The starting design is a 67-residue helical minibinder directed at MraZ, a transcriptional regulator from Pseudomonadota. The structures and binding effects described here come from computation, and none has been measured.

Target sequence: MFRGISNLNVDTKGRIAIPSRYRESIQQSASGQMVVTVDHTDHCLLVYAMDEWINVERTLMRLPNMNRSVRNMQRLVLGHASEVELDSQGRIRLSPPLREYAGIEKASVLVGQANKFELWDEGTWLAQRDSWIAEAQANLETDDVLSQVSL

Starting binder sequence: SLSPREAMRLAREGDPPILIHADEIVALARESPSFRRYVRRKLRERLKEYAGNPEFQRLARDALRRL

Computed backbone of the complex, before any changes:
């Protein structure tokens, strides 16, 4: 189970260092094997340990492909999937097409999302966070249920 | 049946665990192309490592044919 937000830099060879707090778990469950792919809705990357990716891949491959949205998700997520391995310094390489999809040049944000990570360009992340805050404020002003919530 | 976590462990450990559990490994590999590629790579590495062991060579090549 992956939790937390980390600010990371992509190095000149396109690698990121997975935070040390996650490395033992990934080594034990997946022998250091990981998969990086794209999110089909947001311009970020999805990062899985291989054991969890096997579950995701099996699920995606079993979906009926008569639905156009399902086919598009399969094309994006399965088609961009890049298998990588943690190196001796705990780094994984992000291919240029993956970095281009997410707009990642150097400063990035790794977000733990239980069974996977999301990897965002830092600028995109901050803008998206501000957008979510603005949407939440607008929804609180117009949504009767949410307007009654006291925090 | 064999969980992905257990399958990754068996594939990492290699001979004899991977060859003992070959049927379960093959079944999972048929459902996950990513796992199949990983297992095939591990078996090929083992074939190089144990080049002087004819029995291992036979069993590992048979497993590769099934994958």
């Amino acid at each position: 189970m992956f939790r937390g937000i980390s600010n990371l830099n992509v190095d000149t060879k396109g690698r990121i260092a997975i935070p040390s707090r996650y490395r033992e778990s990934i080594q034990q469950s997946a022998s250091g094997q990981m998969v990086v792919t794209v999110d089909h809705t947001d311009h970020c990357l999805l990062v899985y340990a291989m054991d969890e990716w096997i579950n995701v891949e099996r699920t995606l491959m079993r979906l009926p492909n008569m639905n156009r949205s399902v086919r598009n998700m399969q094309r994006l997520v399965l088609g961009h999937a890049s298998e990588v391995e943690l190196d001796s310094q705990g780094r994984i390489r992000l291919s240029p097409p993956l970095r281009e999809y997410a707009g990642i040049e150097k400063a990035s944000v790794l977000v733990g999302q239980a069974n996977k990570f999301e990897l965002w360009d830092e600028g995109t992340w901050l803008a998206q966070r501000d957008s979510w805050i603005a949407e939440a404020q607008a929804n609180l002003e117009t949504d009767d249920v949410l307007s009654q919530v006291s925090l | 049946s064999l969980s992905p976590r257990e399958a990754m462990r068996l594939a990492r450990e290699g001979d004899p665990p991977i060859l003992i559990h070959a049927d379960e490994i093959v079944a999972l590999a048929r459902e996950s192309p990513s796992f199949r590629r990983y297992v095939r790579r591990k078996l090929r590495e083992r074939l190089k490592e144990y080049a002087g062991n004819p029995e291992f060579q036979r069993l590992a090549r048979d497993a590769l044919r099934r994958l």

The binder gathers around the target's I54, which it touches with P4 and M8 from its first helix, L28 from its second, S32 from a loop and F35 from its third helix. Polar contacts flank this core: binder E31 pairs with target R58 and R62, while binder S34 hydrogen-bonds to target W53, E57 and E83. This design is the initial baseline, and every mutation is made in the binder.

## Mutant 1: M8F/E31G

With M8F/E31G introduced, the binder is predicted to be a looser partner for the target. F8 keeps methionine's contacts with target A30, Q33, M50, D51 and I54. G31 loses both salt bridges and only grazes target R58. Glycine may also loosen the second helix, although neither mutation is isolated.

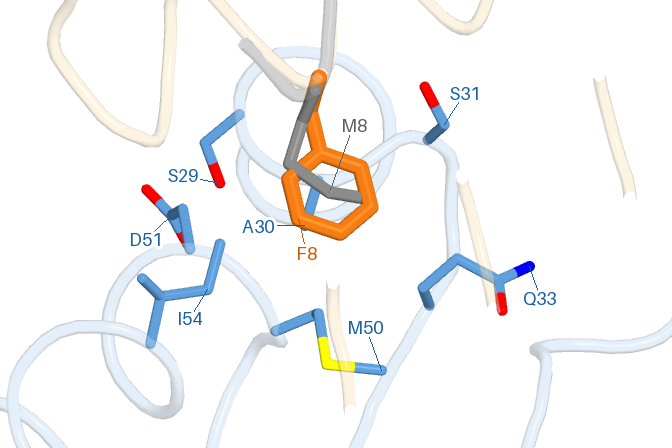
M8F beside target A30, Q33, M50, D51 and I54, with the old side chain gray, the new one orange and target residues blue. Here and below, any dashes link polar atoms that lie close in one sampled model; the text follows the consensus of the predictions, so the two can differ.

## Mutant 2: R5E/E31A

The R5E/E31A binder is expected to bind far less avidly than the baseline. It finds no reliable pose, so its new contacts are unknown. R5E reverses a charge beside target S29, and E31A removes the acid facing target R58 and R62; their effects cannot be separated here.

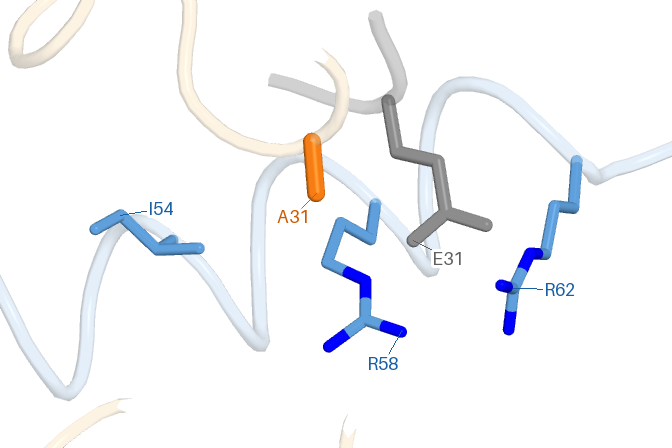
E31A overlaid on the baseline pose, near target I54, R58 and R62.

## Mutant 3: P4D/L28W

For P4D/L28W, the modelled interaction suffers greatly, and no clear binding mode emerges. Both original residues touch target I54. Aspartate may be repelled by target D51, P4's other neighbour, while tryptophan may be too bulky for the leucine's space.

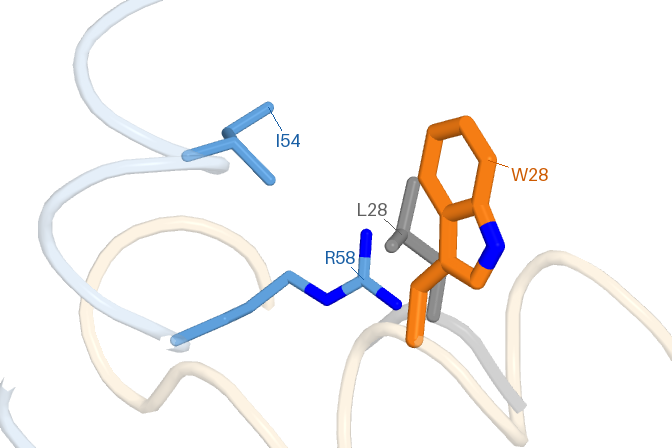
L28W overlaid on the baseline pose, near target I54 and R58.

## Mutant 4: R5K/E31I

In R5K/E31I, predicted binding is much weaker than in the baseline. Lysine keeps the charge beside target S29, whereas isoleucine puts a branched, nonpolar group by target R58 and R62. Without a dependable pose, contacts cannot explain the loss.

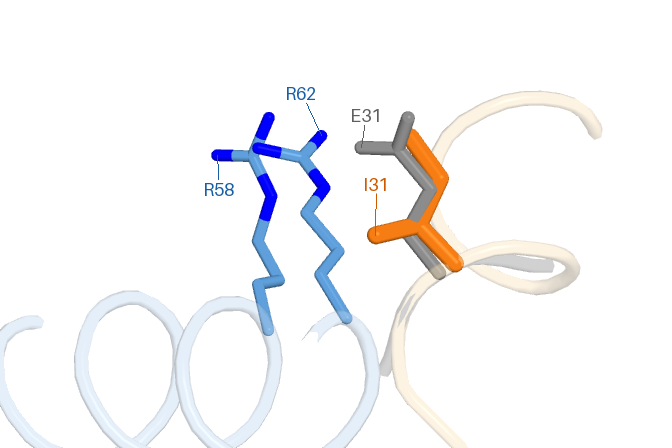
E31I overlaid on the baseline pose, near target R58 and R62.

## Mutant 5: P4I/L28P

P4I/L28P is computed to bring a large loss in affinity, and its placement is uncertain. Isoleucine keeps position 4 nonpolar, but proline probably distorts the second helix where L28 rests on target I54 and R58.

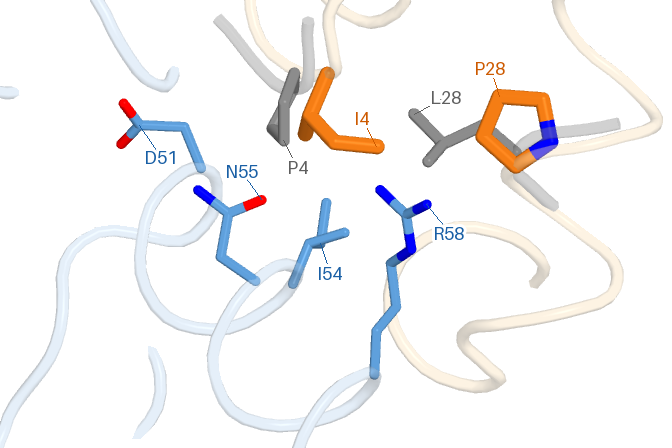
P4I and L28P near target D51, I54, N55 and R58.

## Mutant 6: P4G/S34H

With P4G/S34H, the binder is predicted to grip far worse, with no settled pose. Glycine removes the ring lying against target D51 and I54. Histidine may be too large to reproduce serine's hydrogen bonds to target W53, E57 and E83.

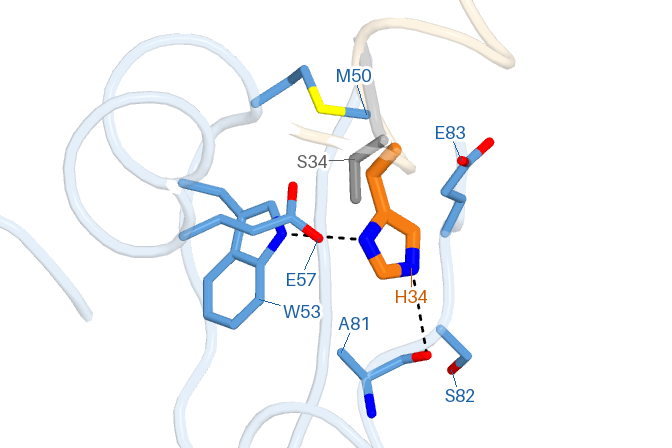
S34H among target M50, W53, E57 and E83.

## Mutant 7: R12K/L28H

Introducing R12K/L28H should give a much looser partner, whose position the prediction leaves unresolved. Lysine preserves the charge of R12, which hydrogen-bonds to the backbone of target Q27. Histidine is the more drastic change, bringing a polar ring to nonpolar target I54.

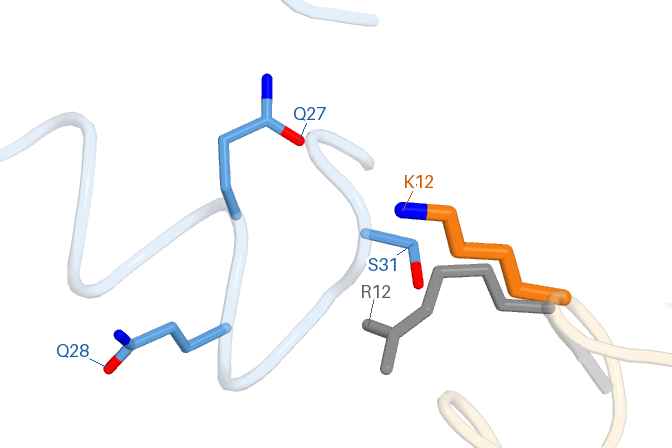
R12K near target Q27, Q28 and S31.

## Mutant 8: E31L/F35M

The E31L/F35M binder is expected to bind far less avidly, and cannot be placed with confidence. Leucine cannot pair with the target's arginines, and flexible methionine may cover target I54 less well than the rigid F35 ring.

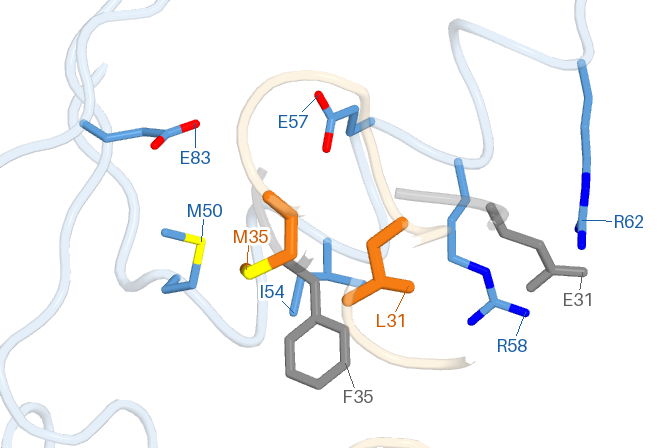
E31L and F35M overlaid on the baseline pose, near target I54, E57, R58 and R62.

## Mutant 9: R12M/L28Y

For R12M/L28Y, the computed interaction suffers badly, leaving no trustworthy pose. Methionine lacks the group that bonds to target Q27. Tyrosine, like tryptophan and histidine before it, may be poorly shaped for the space beside target I54 and R58.

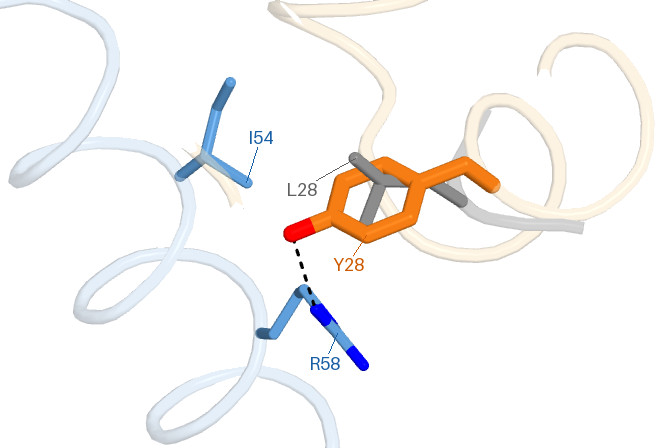
L28Y near target I54 and R58.

## Mutant 10: M8F/R37Q

In M8F/R37Q, modelled binding is far weaker and the pose is unclear. Because F8 kept its contacts in mutant 1, suspicion falls on glutamine, which cannot form R37's salt bridge to target E83. A cost from F8 remains possible.

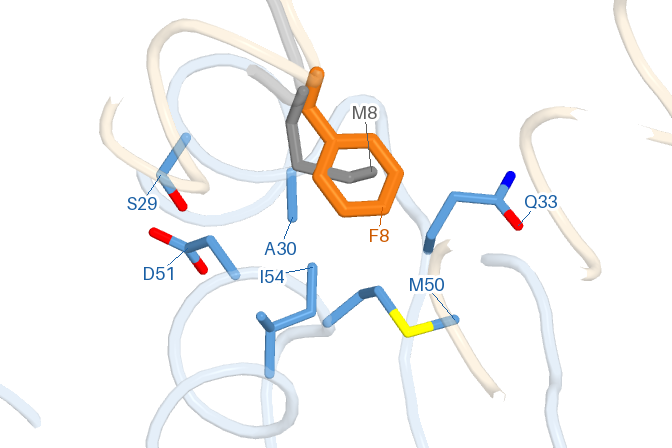
M8F beside target A30, Q33, M50, D51 and I54.

## Mutant 11: F35P/Y38A

F35P/Y38A is predicted to lose much affinity, with no credible docking. It removes the aromatic rings covering target I54 and Q33, and proline probably disturbs the third helix as well.

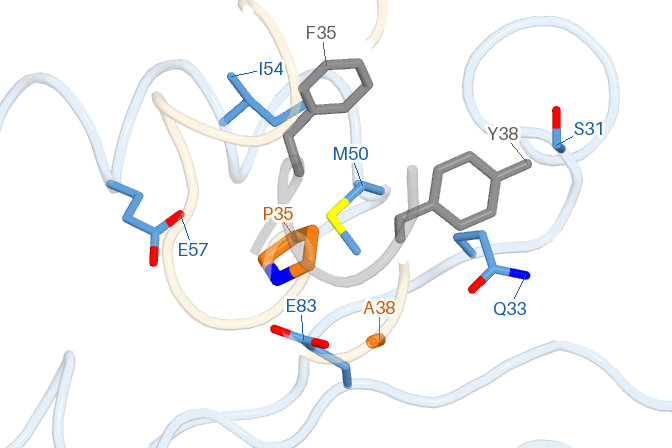
F35P and Y38A overlaid on the baseline pose, near target Q33, M50 and I54.

## Mutant 12: Y38P/R41N

With Y38P/R41N, the expected grip is much worse and the orientation indeterminate. Y38 lies against target Q33, and R41 hydrogen-bonds to it. Proline likely kinks the helix, while asparagine may be too short to keep that bond.

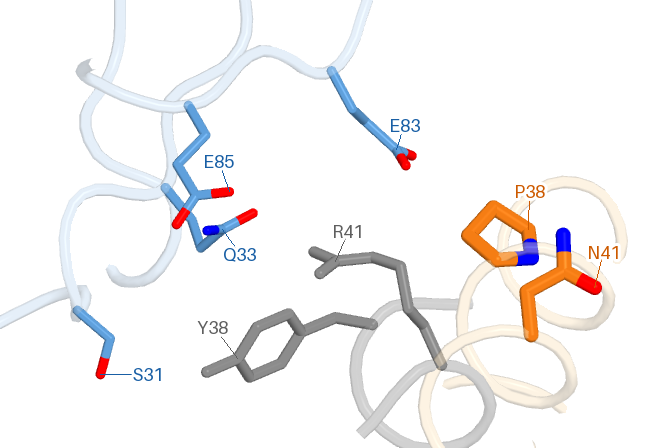
Y38P and R41N overlaid on the baseline pose, near target S31, Q33 and E83.

## Mutant 13: R5E/E31R

Adding R5E/E31R is predicted to make the binder a far looser partner, without a stable placement. R31 would face the like charges of target R58 and R62. R5E also accompanied the large loss in mutant 2, so either reversal could be responsible.

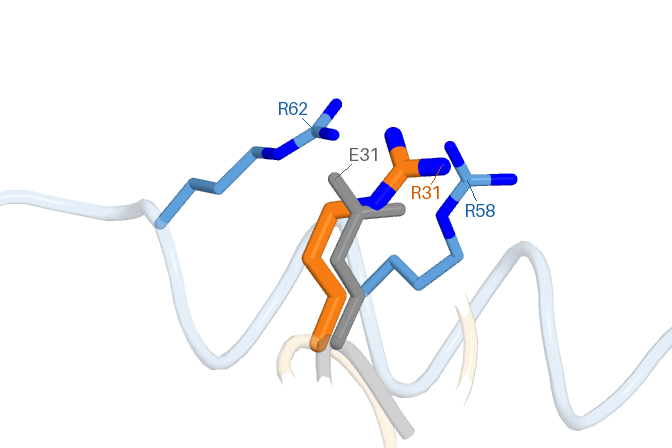
E31R overlaid on the baseline pose, near target R58 and R62.

## Mutant 14: R12E/R37E

The R12E/R37E binder is expected to bind much less avidly, and no convincing complex forms. Glutamate at 12 cannot donate a hydrogen bond to the backbone of target Q27, and glutamate at 37 probably turns attraction to target E83 into repulsion.

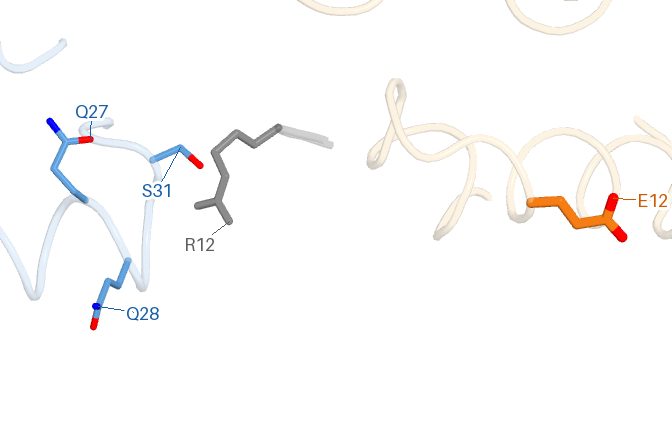
R12E overlaid on the baseline pose, near target Q27, Q28 and S31.

## Mutant 15: S34Y/R37E

For S34Y/R37E, the predicted interaction suffers severely and the pose is unreliable. Both original residues engage target E83. Tyrosine probably overfills the serine's niche, while glutamate again sets acid against acid.

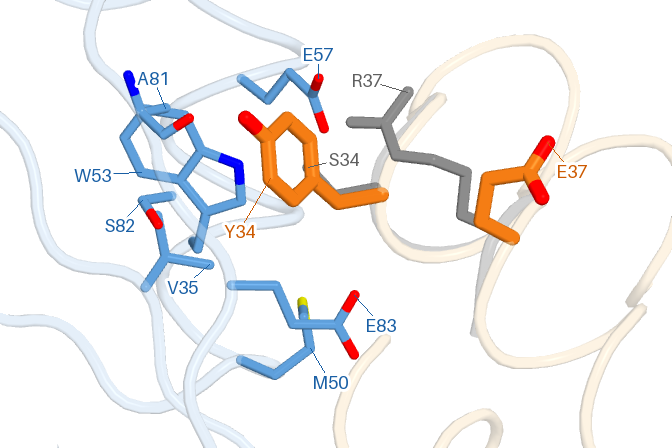
S34Y and R37E near target M50, W53, E57 and E83.

## Mutant 16: P4D/L28K

In P4D/L28K, computed binding is far weaker, with no defined arrangement. Both mutations bring charge toward nonpolar target I54. Each may also meet a like charge: D4 at target D51, and K28 at target R58.

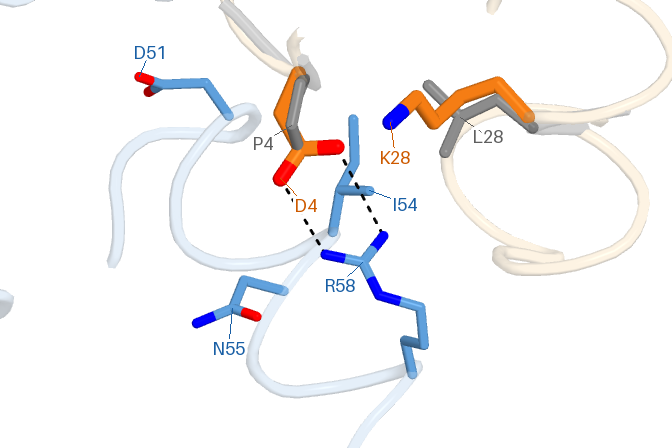
P4D and L28K near target D51, I54, N55 and R58.

## Mutant 17: S32M/R37A

S32M/R37A is modelled as a large loss in affinity, and its pose remains in doubt. Methionine lacks the hydroxyl with which S32 can bond to target E57, and alanine cannot pair with target E83. Either could account for the result.

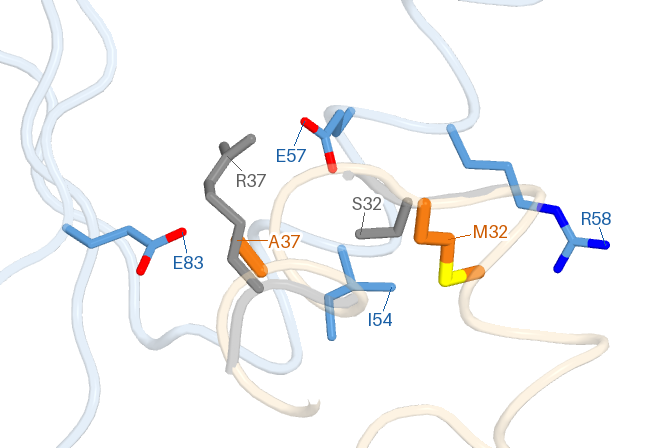
S32M and R37A near target I54, E57, R58 and E83.

## Mutant 18: E31A/S34T

With E31A/S34T, the binder is predicted to grip the target better. A31 still touches target R58, so the lost salt bridges are evidently dispensable in this combination. T34 keeps the hydrogen bonds to target W53 and E57 and gives up the one to E83, while retaining contact with M50 and E83 and newly packing against W53. Its added methyl group plausibly fills the niche without the bulk of histidine or tyrosine, and alanine suits a helix better than glycine, but neither mutation is tested alone.

Elsewhere, binder R5 gains contact with target D51, which hints at why an acid might be unwelcome at position 5, and binder Y38 reaches target M50. Binder R12 loses its bond to target Q27, and binder S32 leaves target I54. Both mutations are carried into the new baseline.

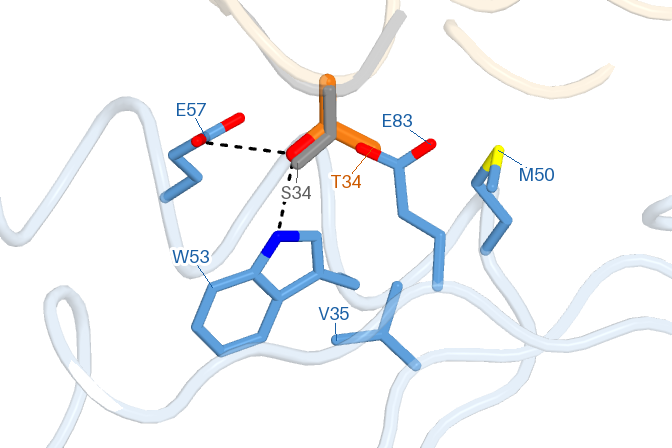
S34T among target V35, M50, W53, E57 and E83.

## Mutant 19: R12K/D15L

Adding R12K/D15L to this baseline is predicted to give a tighter partner. K12 still rests against target S31 but lacks the hydrogen bond R12 makes to it in the baseline. Position 15, in the second helix, has no persistent target contact before or after, so the contacts do not explain the gain. Lysine's presence here suggests that L28H was the greater burden in mutant 7, although the backgrounds differ. Both mutations are kept.

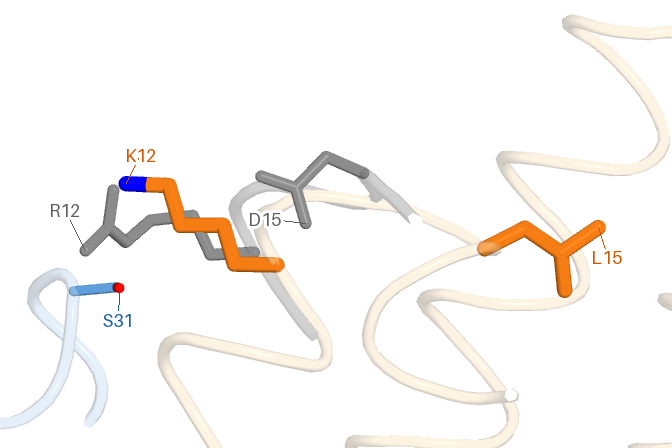
R12K and D15L, with target S31.

## What the target favors

The best design overall carries R12K/D15L/E31A/S34T. It has a confidently modelled interface and is predicted to bind far better than the starting design.

Final binder sequence: SLSPREAMRLAKEGLPPILIHADEIVALARASPTFRRYVRRKLRERLKEYAGNPEFQRLARDALRRL

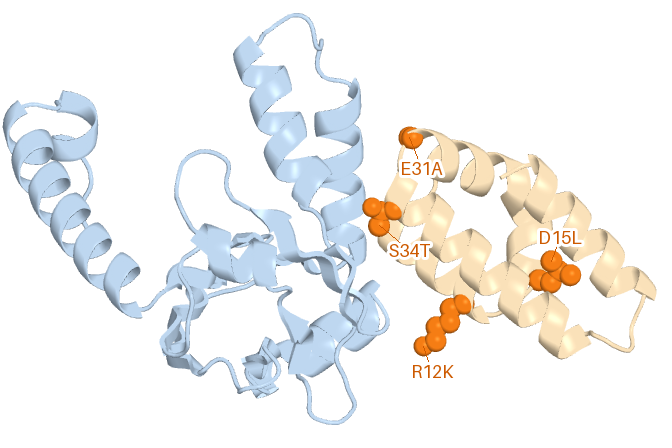
The final complex, with the target pale blue, the binder pale orange and the changed side chains as orange spheres.

The predictions favor nonpolar cover for target I54, supplied by binder P4, M8, L28 and F35. They also favor a small hydroxyl-bearing residue at binder position 34, with threonine in the best design, bonded to target W53 and E57. Around these, binder S32 bonds to target E57, binder R37 pairs with target E83, and binder Y38 and R41 hold target Q33. Alanine suffices at binder position 31 and lysine at 12, while R5 stays beside target S29 and D51.

Because all mutations came in pairs, the cautions are inferences. The predictions disfavor bulky rings at binder positions 28 and 34, charge beside target I54, acids at binder positions 4, 5 and 37, removal of the R37 salt bridge, and new prolines within the second or third helix.